The target is the small ribosomal subunit protein uS5c from Ochrophyta, or possibly one domain of it. Its binding site spans strands, a helix and nearby loops, with hydrophobic side chains lying among charged ones.

Target sequence: MVQEKNTNRNNNRANTNWVRKVVKVRRITKVVKGGKKLRFGALVIIGNEKGLVGVGVGKADDVVEAVKKAANDGRRNLIMVPLTKTFSIPHVSTGQFGASNVLLKPASAGSGVIAGGSVRTLLEAAGVQNIMAKQLGSNNLLNNARATVCALQALKTLK

Starting design, a 78-residue minibinder: SEFEGLSLEELIRRFEELAEKLQKGPISAEDFDKLIELLIRIGNKSPTAMYYYAPLLAKIKKKYKEQLAEEERRRRHQ

Backbone model:
């Protein structure tokens, strides 16, 4: 009974470095006829660390299924971040979503990702290595992630 | 979070300890939320381990759901 646990040797191009980071799973209690129903809501960030990143949400009766739905949602909403040669962004940008406001500033090589919460997770999944991010409003994880996407989508590619 | 920076091994140990506690006694909303957070952090380090441990969370969810239903019945008869 031998099991192969290493999927990388199966197909080299199939191992395209996709990361899936579950930011949060919360309980959802719904009042239905006959009592209460317990479900889960998942917030997931998916990216390839090479400029592609997405934010997704999903709900299900089971945590694994909620995470799977959220990951699929993220894959449908991928954006491309125009990474500089130092794995930063080309210029300052801001984004808003709901009460969340996120400011992104380029940083020099070696600075690291100076960000917290879902903003940090999203930038890392996108492959950003040198950036400063400031959360200027709400601490809501989903809205901060979506505000960060807005800021990233506003980036201009100079050619 | 109290789980920040823990290794995969430490996250798994805490998950197993909390799961055992919740199987033996009453389940608080706080402890159930901690169990969920532990599973998420395990899964972020090892998706395979998340898949392995998810059935245990599902078992505890079933117990918690039954506990909530019993508490509702008692409340109605007050």
């Amino acid at each position: 009974m031998v099991q192969e646990k290493n999927t990388n040797r199966n197909n080299n191009r199939a191992n395209t470095n996709w990361v899936r980071k579950v930011v949060k799973v919360r309980r959802i209690t719904k009042v239905v006829k006959g009592g209460k129903k317990l479900r889960f809501g998942a917030l997931v960030i998916i990216g390839n660390e090479k400029g592609l990143v997405g934010v997704g949400v999903g709900k299900a009766d089971d945590v694994v299924e909620a995470v799977k739905k959220a990951a699929n949602d993220g894959r449908r909403n991928l954006i491309m971040v125009p990474l500089t040669k130092t794995f930063s962004i080309p210029h300052v940008s801001t984004g808003q979503f709901g009460a969340s406001n996120v400011l992104l500033k380029p940083a020099s090589a070696g600075s690291g990702v100076i960000a917290g919460g879902s903003v940090r997770t999203l930038l890392e999944a996108a492959g950003v290595q040198n950036i400063m991010a400031k959360q200027l409003g709400s601490n809501n994880l989903l809205n901060n992630a979506r505000a960060t996407v807005c800021a990233l989508q506003a980036l201009k590619t100079l050619k | 979070s109290e789980f920040e920076g823990l290794s995969l091994e430490e996250l798994i140990r805490r998950f197993e300890e909390l799961a055992e506690k919740l199987q033996k006694g009453p389940i608080s909303a706080e402890d159930f939320d901690k169990l969920i957070e532990l599973l998420i952090r395990i899964g972020n380090k090892s998706p395979t381990a998340m898949y392995y441990y998810a059935p245990l969370l599902a078992k505890i969810k079933k117990k918690y759901k039954e506990q909530l239903a019993e508490e509702e019945r008692r409340r109605r008869h007050q």

The binder meets this site with its second and third helices. From helix 2, F32, I36 and I40 cover a surface that includes target V22, V25 and F40, while D33 forms a salt bridge with target R27. Helix 3 lies against target L38, F40, V63 and V64.

All structures and changes in binding described here are computed predictions, not measurements. Each variant is compared with the baseline, meaning the best design up to that point.

## Variant 1: position 57

Replacing L with F at position 57 gives a large predicted loss. In the baseline, this helix 3 leucine rests against target V63. The variant cannot be placed reliably on the target, so its contacts are unknown, but a rigid aromatic ring may be too bulky for the space.

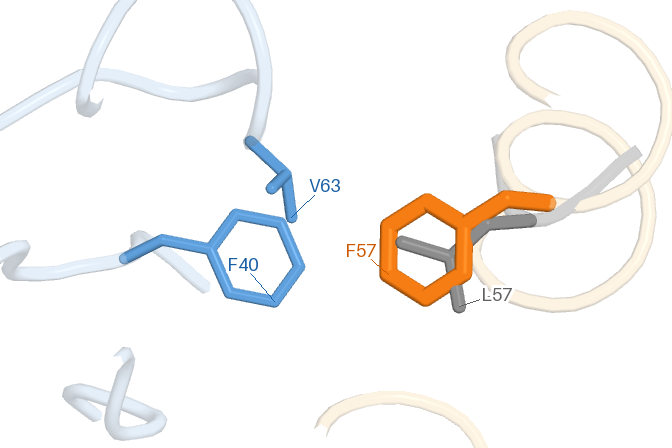
L to F at position 57, overlaid on the baseline pose near target F40 and V63, with the old side chain gray, the new one orange and target residues blue. Dashes in these pictures mark polar contacts in a single prediction; some don't hold up in repeat predictions, and the text doesn't count them.

## Variant 2: position 54

For A to E at position 54, the predicted effect is negative. The alanine, on helix 3, only grazes target V64. Glutamate makes fuller contact with that valine but brings its negative charge close to target D62, and the repulsion probably outweighs the added packing.

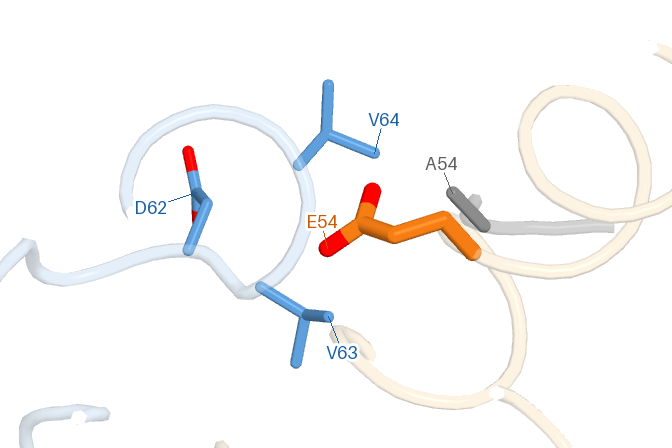
A to E at position 54, beside target D62, V63 and V64.

## Variant 3: position 44

N to R at position 44 brings a large predicted loss. The asparagine on helix 2 touches target K21 and V22 and hydrogen-bonds to the V22 backbone. No dependable complex emerges with arginine. A long, positive side chain may be a poor match for a strand already carrying R20, K21 and K24.

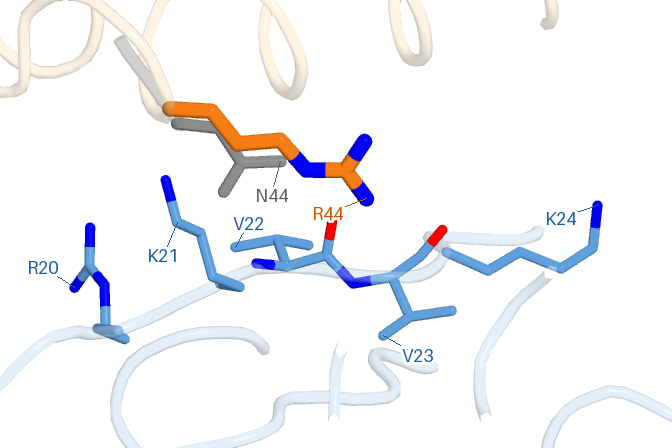
N to R at position 44, overlaid on the baseline pose along target R20 through K24.

## Variant 4: position 61

K to Q at position 61 yields a predicted gain. The lysine on helix 3 contacts target L38 and F40 and hydrogen-bonds to the backbones of L38 and D61. Glutamine keeps the F40 contact and the D61 bond, and binder I36 now reaches target V63. The shorter, neutral side chain may let the surfaces settle together more comfortably. Q61 joins the baseline.

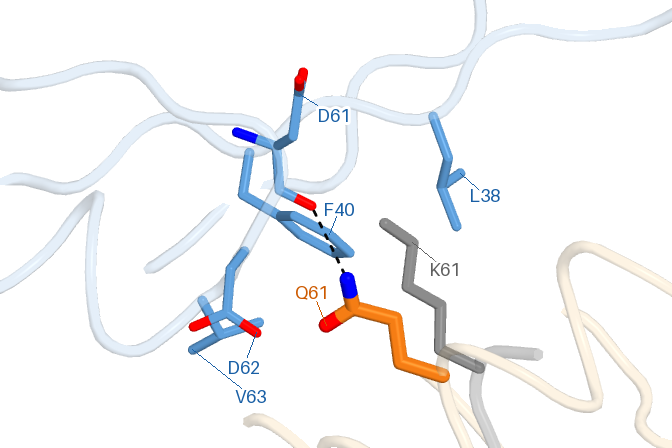
K to Q at position 61, among target L38, F40 and D61 through V63.

## Variant 5: position 61

With Q to H at position 61, the predicted effect is strongly negative. Glutamine links target F40 and the D61 backbone, whereas the histidine variant has no trustworthy placement. Histidine can also form hydrogen bonds, but its ring may lack the flexibility this spot needs.

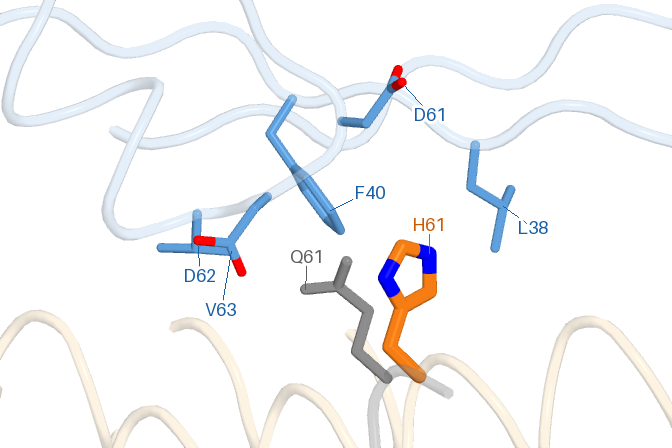
Q to H at position 61, with target L38, F40 and D61 through V63.

## Variant 6: position 57

L to F at position 57, now on the Q61 baseline, produces a large predicted loss. Leucine contacts target V63, and with phenylalanine the binding arrangement is again uncertain. The same result with either lysine or glutamine at binder position 61 suggests that the difficulty lies with the ring itself.

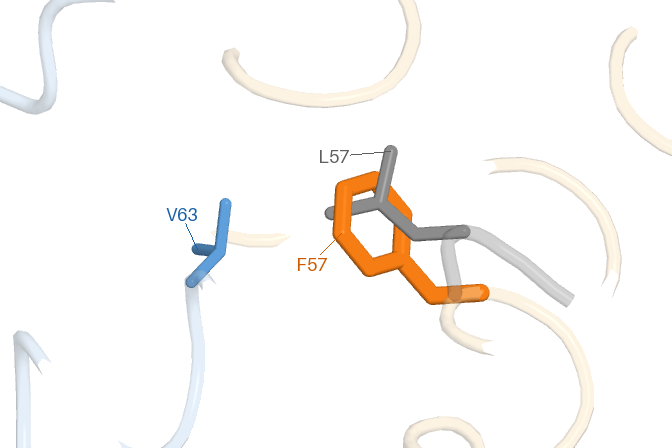
L to F at position 57, next to target V63.

## Variant 7: position 61

The replacement Q to M at position 61 leads to a predicted loss. Methionine touches target F40 and D62 but lacks glutamine's hydrogen bond to the D61 backbone. A backbone bond between binder N44 and target K21 also disappears. Packing alone seems a poor substitute for an amide that can pair with the target loop.

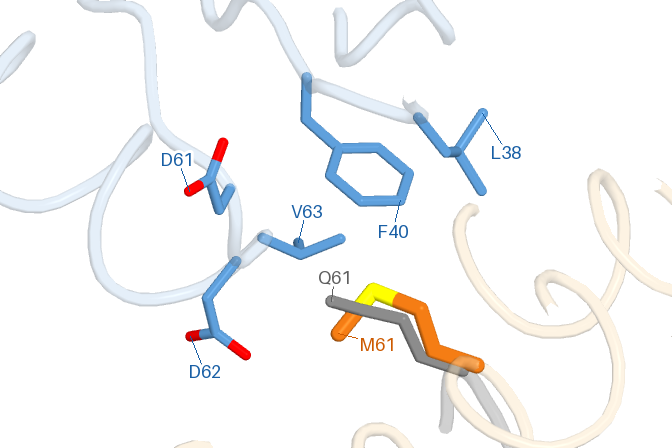
Q to M at position 61, facing target L38, F40 and D61 through V63.

## Variant 8: position 44

N to L at position 44 has a negative predicted effect. Leucine preserves the contact and backbone bond with target K21, but its nonpolar side chain cannot bond to the V22 backbone. Although binder M50 picks up target V22, binder F32, I36 and Q61 each lose an interaction. Leucine is close to asparagine in shape, so the missing polar group is a plausible cause.

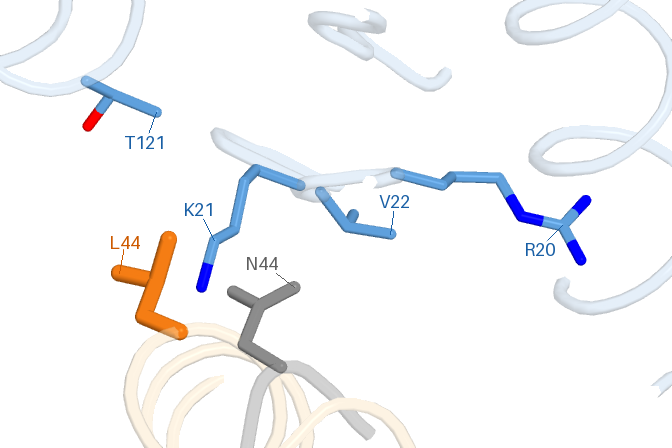
N to L at position 44, near target R20, K21, V22 and T121.

## Variant 9: positions 58 and 64

Together, A to K at position 58 and Y to F at position 64 give a predicted gain. Both sit on helix 3. Where alanine hardly reaches target D62, lysine lies against D62 and V64, and its positive charge may suit this acidic loop. Phenylalanine keeps tyrosine's contact with target L38, so that contact does not need the hydroxyl. Neither replacement is tested alone, and both enter the baseline.

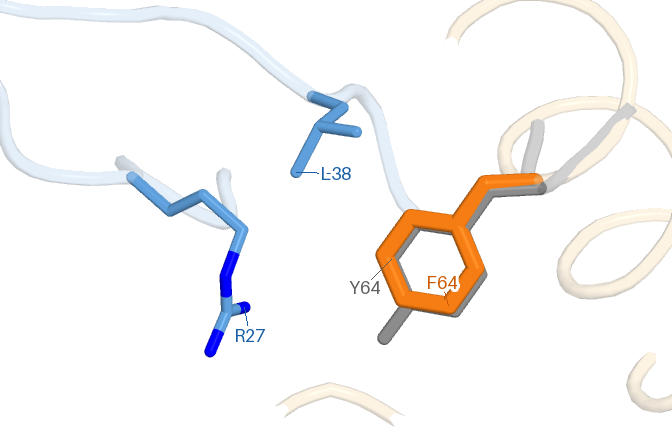
Y to F at position 64, with target R27 and L38.

## Variant 10: position 32

F to A at position 32 causes a large predicted loss. The ring on helix 2 lies against target R27 and F40, while alanine only brushes R27. Binder F64 gains contact with that arginine, but binder Q61 loses its bonds to target D61 and D62, and binder E72 leaves target G35. Removing the ring probably leaves a gap whose effects spread to helix 3.

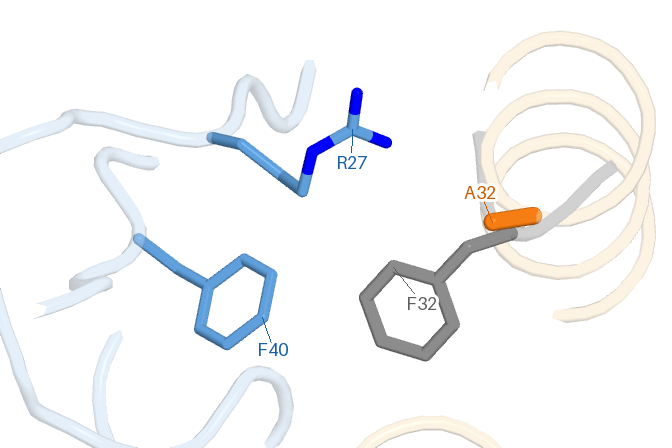
F to A at position 32, opposite target R27 and F40.

## Variant 11: position 65

The predicted effect of K to N at position 65 is negative. This helix 3 lysine runs along target L38 and hydrogen-bonds to the D61 backbone. Asparagine bonds to the L38 backbone instead, and binder Q61 loses its bond to target D62. New packing elsewhere against target L38 and V64 does not compensate, suggesting that lysine's reach or charge matters near the acidic loop.

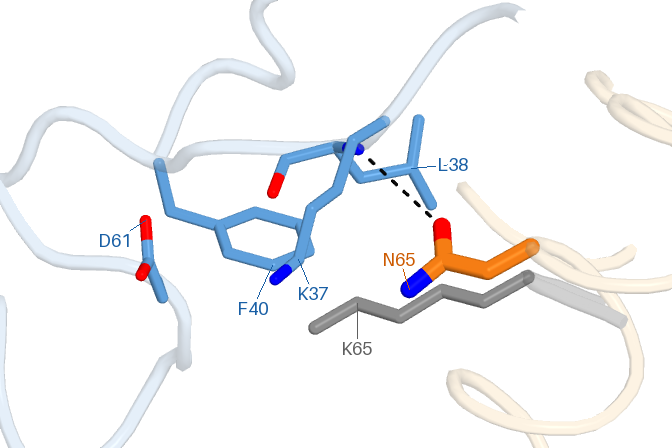
K to N at position 65, near target K37, L38, F40 and D61.

## Variant 12: position 44

N to Y at position 44 results in a large predicted loss. Tyrosine touches target K21 and V22 and still bonds to the V22 backbone, but the backbone bond to K21 is gone. Farther away, binder D33 gains packing with target R27, while binder Q61 loses its bond to target D61. Accommodating the ring may shift the binder out of alignment.

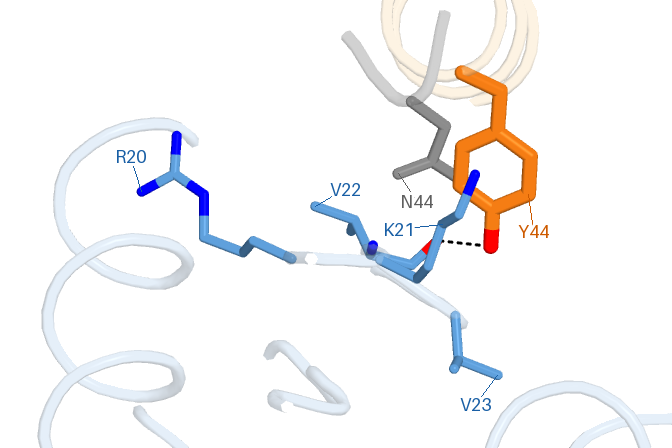
N to Y at position 44, alongside target R20 through V23.

## Variant 13: positions 32 and 36

Combining F to I at position 32 with I to G at position 36 has a strongly negative predicted effect. The original pair covers target V25, R27, F40 and V63, and the variant finds no convincing position on the target. Both replacements remove hydrophobic bulk, and glycine also tends to destabilize helices. Either could be responsible.

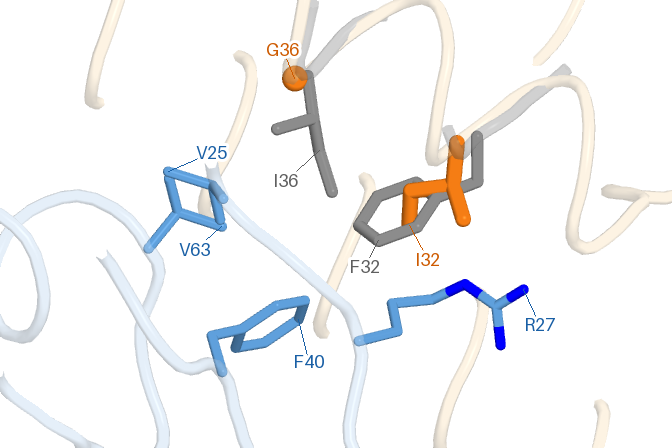
F to I at position 32 and I to G at position 36, overlaid on the baseline pose with target V25, R27, F40 and V63.

## Variant 14: position 44

For N to H at position 44, the result is a large predicted loss. Like tyrosine, histidine retains contact with target K21 and the bond to the V22 backbone while losing the backbone bond to K21. Added contact between binder Q61 and target D62 does not rescue it. Arginine, tyrosine and histidine all bring larger losses than leucine, so size may count here even more than polarity.

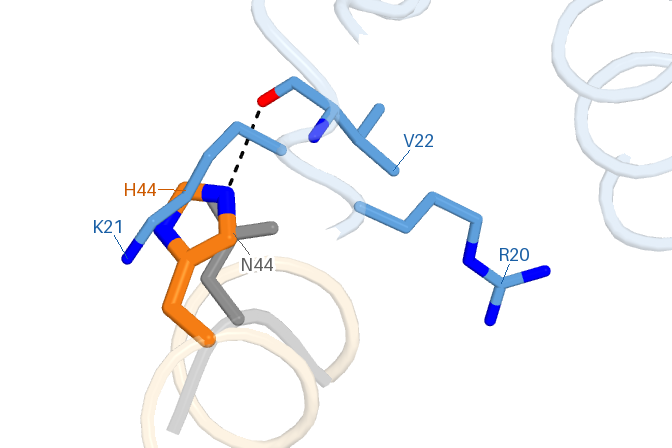
N to H at position 44, beside target R20, K21 and V22.

## Variant 15: positions 64 and 72

F to W at position 64, paired with E to Y at position 72, gives a predicted loss. Both helix 3 positions extend their reach: tryptophan adds target R27 to L38, and tyrosine adds target G34 to G35. However, binder F32 parts from R27, binder K65 parts from L38, and binder Q61 loses its bond to target D62. The larger rings may displace more useful interactions, though their separate effects are unknown.

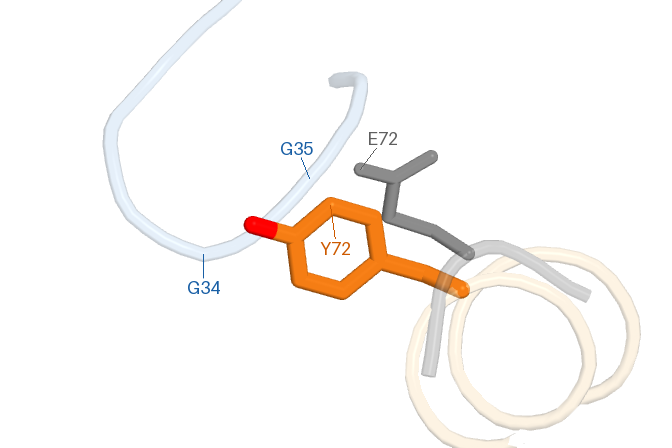
E to Y at position 72, by target G34 and G35.

## Variant 16: positions 57 and 61

With L to M at position 57 and Q to H at position 61, the predicted effect is strongly negative. Methionine keeps little of leucine's contact with target V63. Histidine holds on to target F40 and the D61 backbone but lacks glutamine's bonds to D62 and the V63 backbone. Binder K65 and E72 also lose their contacts. The result agrees with histidine alone in variant 5, leaving methionine's share unclear.

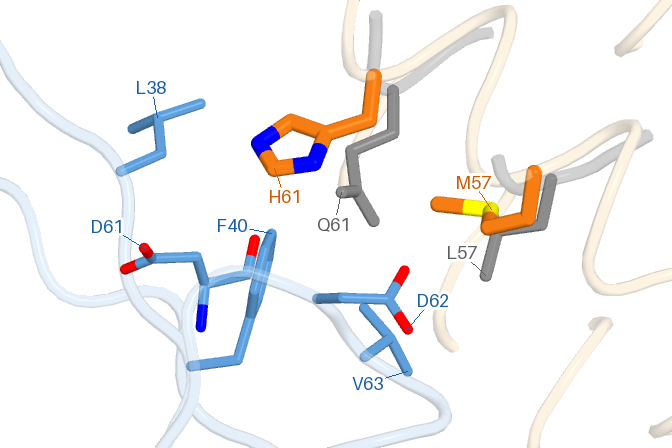
L to M at position 57 and Q to H at position 61, with target L38, F40 and D61 through V63.

## Variant 17: position 50

M to Y at position 50 produces a large predicted gain. The methionine on helix 3 contacts target V67, whereas tyrosine lies against target R20. Aromatic rings can interact favorably with arginine's flat, positive end, which may explain the gain. Elsewhere, binder Q61 trades its bond to the target D61 backbone for packing against D62, and binder F32 loses target R27. Y50 is carried into the baseline.

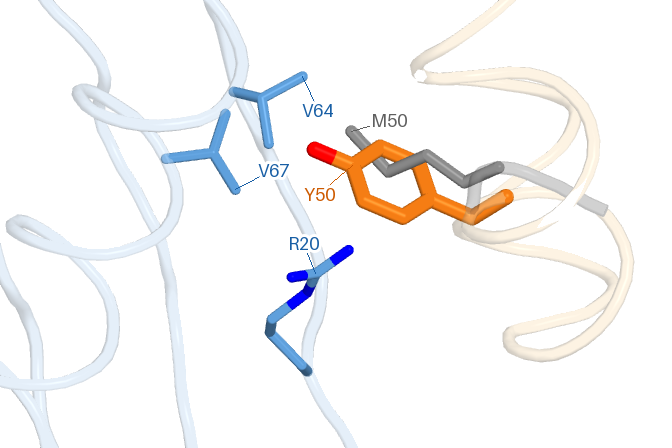
M to Y at position 50, among target R20, V64 and V67.

## Variant 18: position 50

Y to I at position 50 brings a large predicted loss. Isoleucine gives up target R20 and finds no lasting partner. Binder F32 regains target R27 and binder Q61 regains its bond to target D61, yet these do not make up the difference. This supports the inference that tyrosine's contact with R20 is valuable, and the baseline keeps Y50.

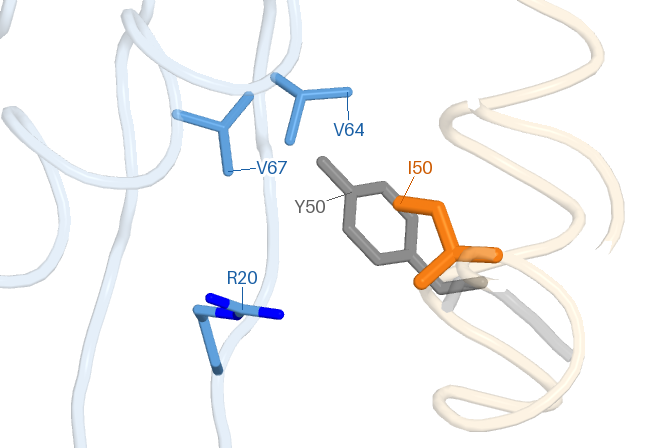
Y to I at position 50, near target R20, V64 and V67.

## What this target wants from a binder

The best design is variant 17, which shows a large predicted gain over the start and a confidently modelled interface. It carries M to Y at position 50, A to K at position 58, K to Q at position 61 and Y to F at position 64.

Final sequence: SEFEGLSLEELIRRFEELAEKLQKGPISAEDFDKLIELLIRIGNKSPTAYYYYAPLLKKIQKKFKEQLAEEERRRRHQ

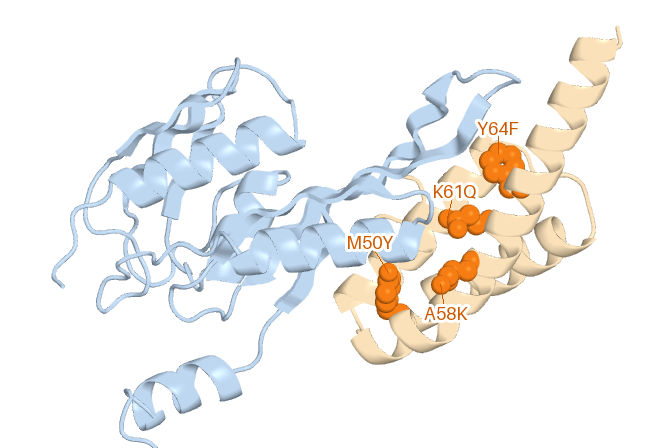
The whole final complex, with the target pale blue, the binder pale orange and side chains that differ from the start as orange spheres.

On helix 2, the predictions favor substantial hydrophobic side chains over the target's strands, particularly an aromatic F32 against target F40. Binder I36 and I40 extend this cover to target V22, V25 and V63, and binder D33 pairs with target R27, although none of these is tested individually. At position 44, the preference is for a compact asparagine that hydrogen-bonds to the target strand.

On helix 3, they favor tyrosine at 50 against target R20, leucine at 57 against V63, and a flexible, polar glutamine at 61 between F40 and the acidic loop. Lysine at 65 reaches the same loop. Lysine at 58 and phenylalanine at 64, which contact target V64 and L38, are supported as a pair. Binder L68, E72 and R76 complete the modelled interface at target L38, G35 and G34, respectively.

The predictions argue against stripping bulk from the hydrophobic face of helix 2, placing a negative charge at 54 near target D62, putting rings at 44, 57 or 61, or exchanging the amides at 44 and 61 for nonpolar groups. They favor a larger side chain only in certain places, so each new contact needs to be weighed against what it disturbs elsewhere in the interface.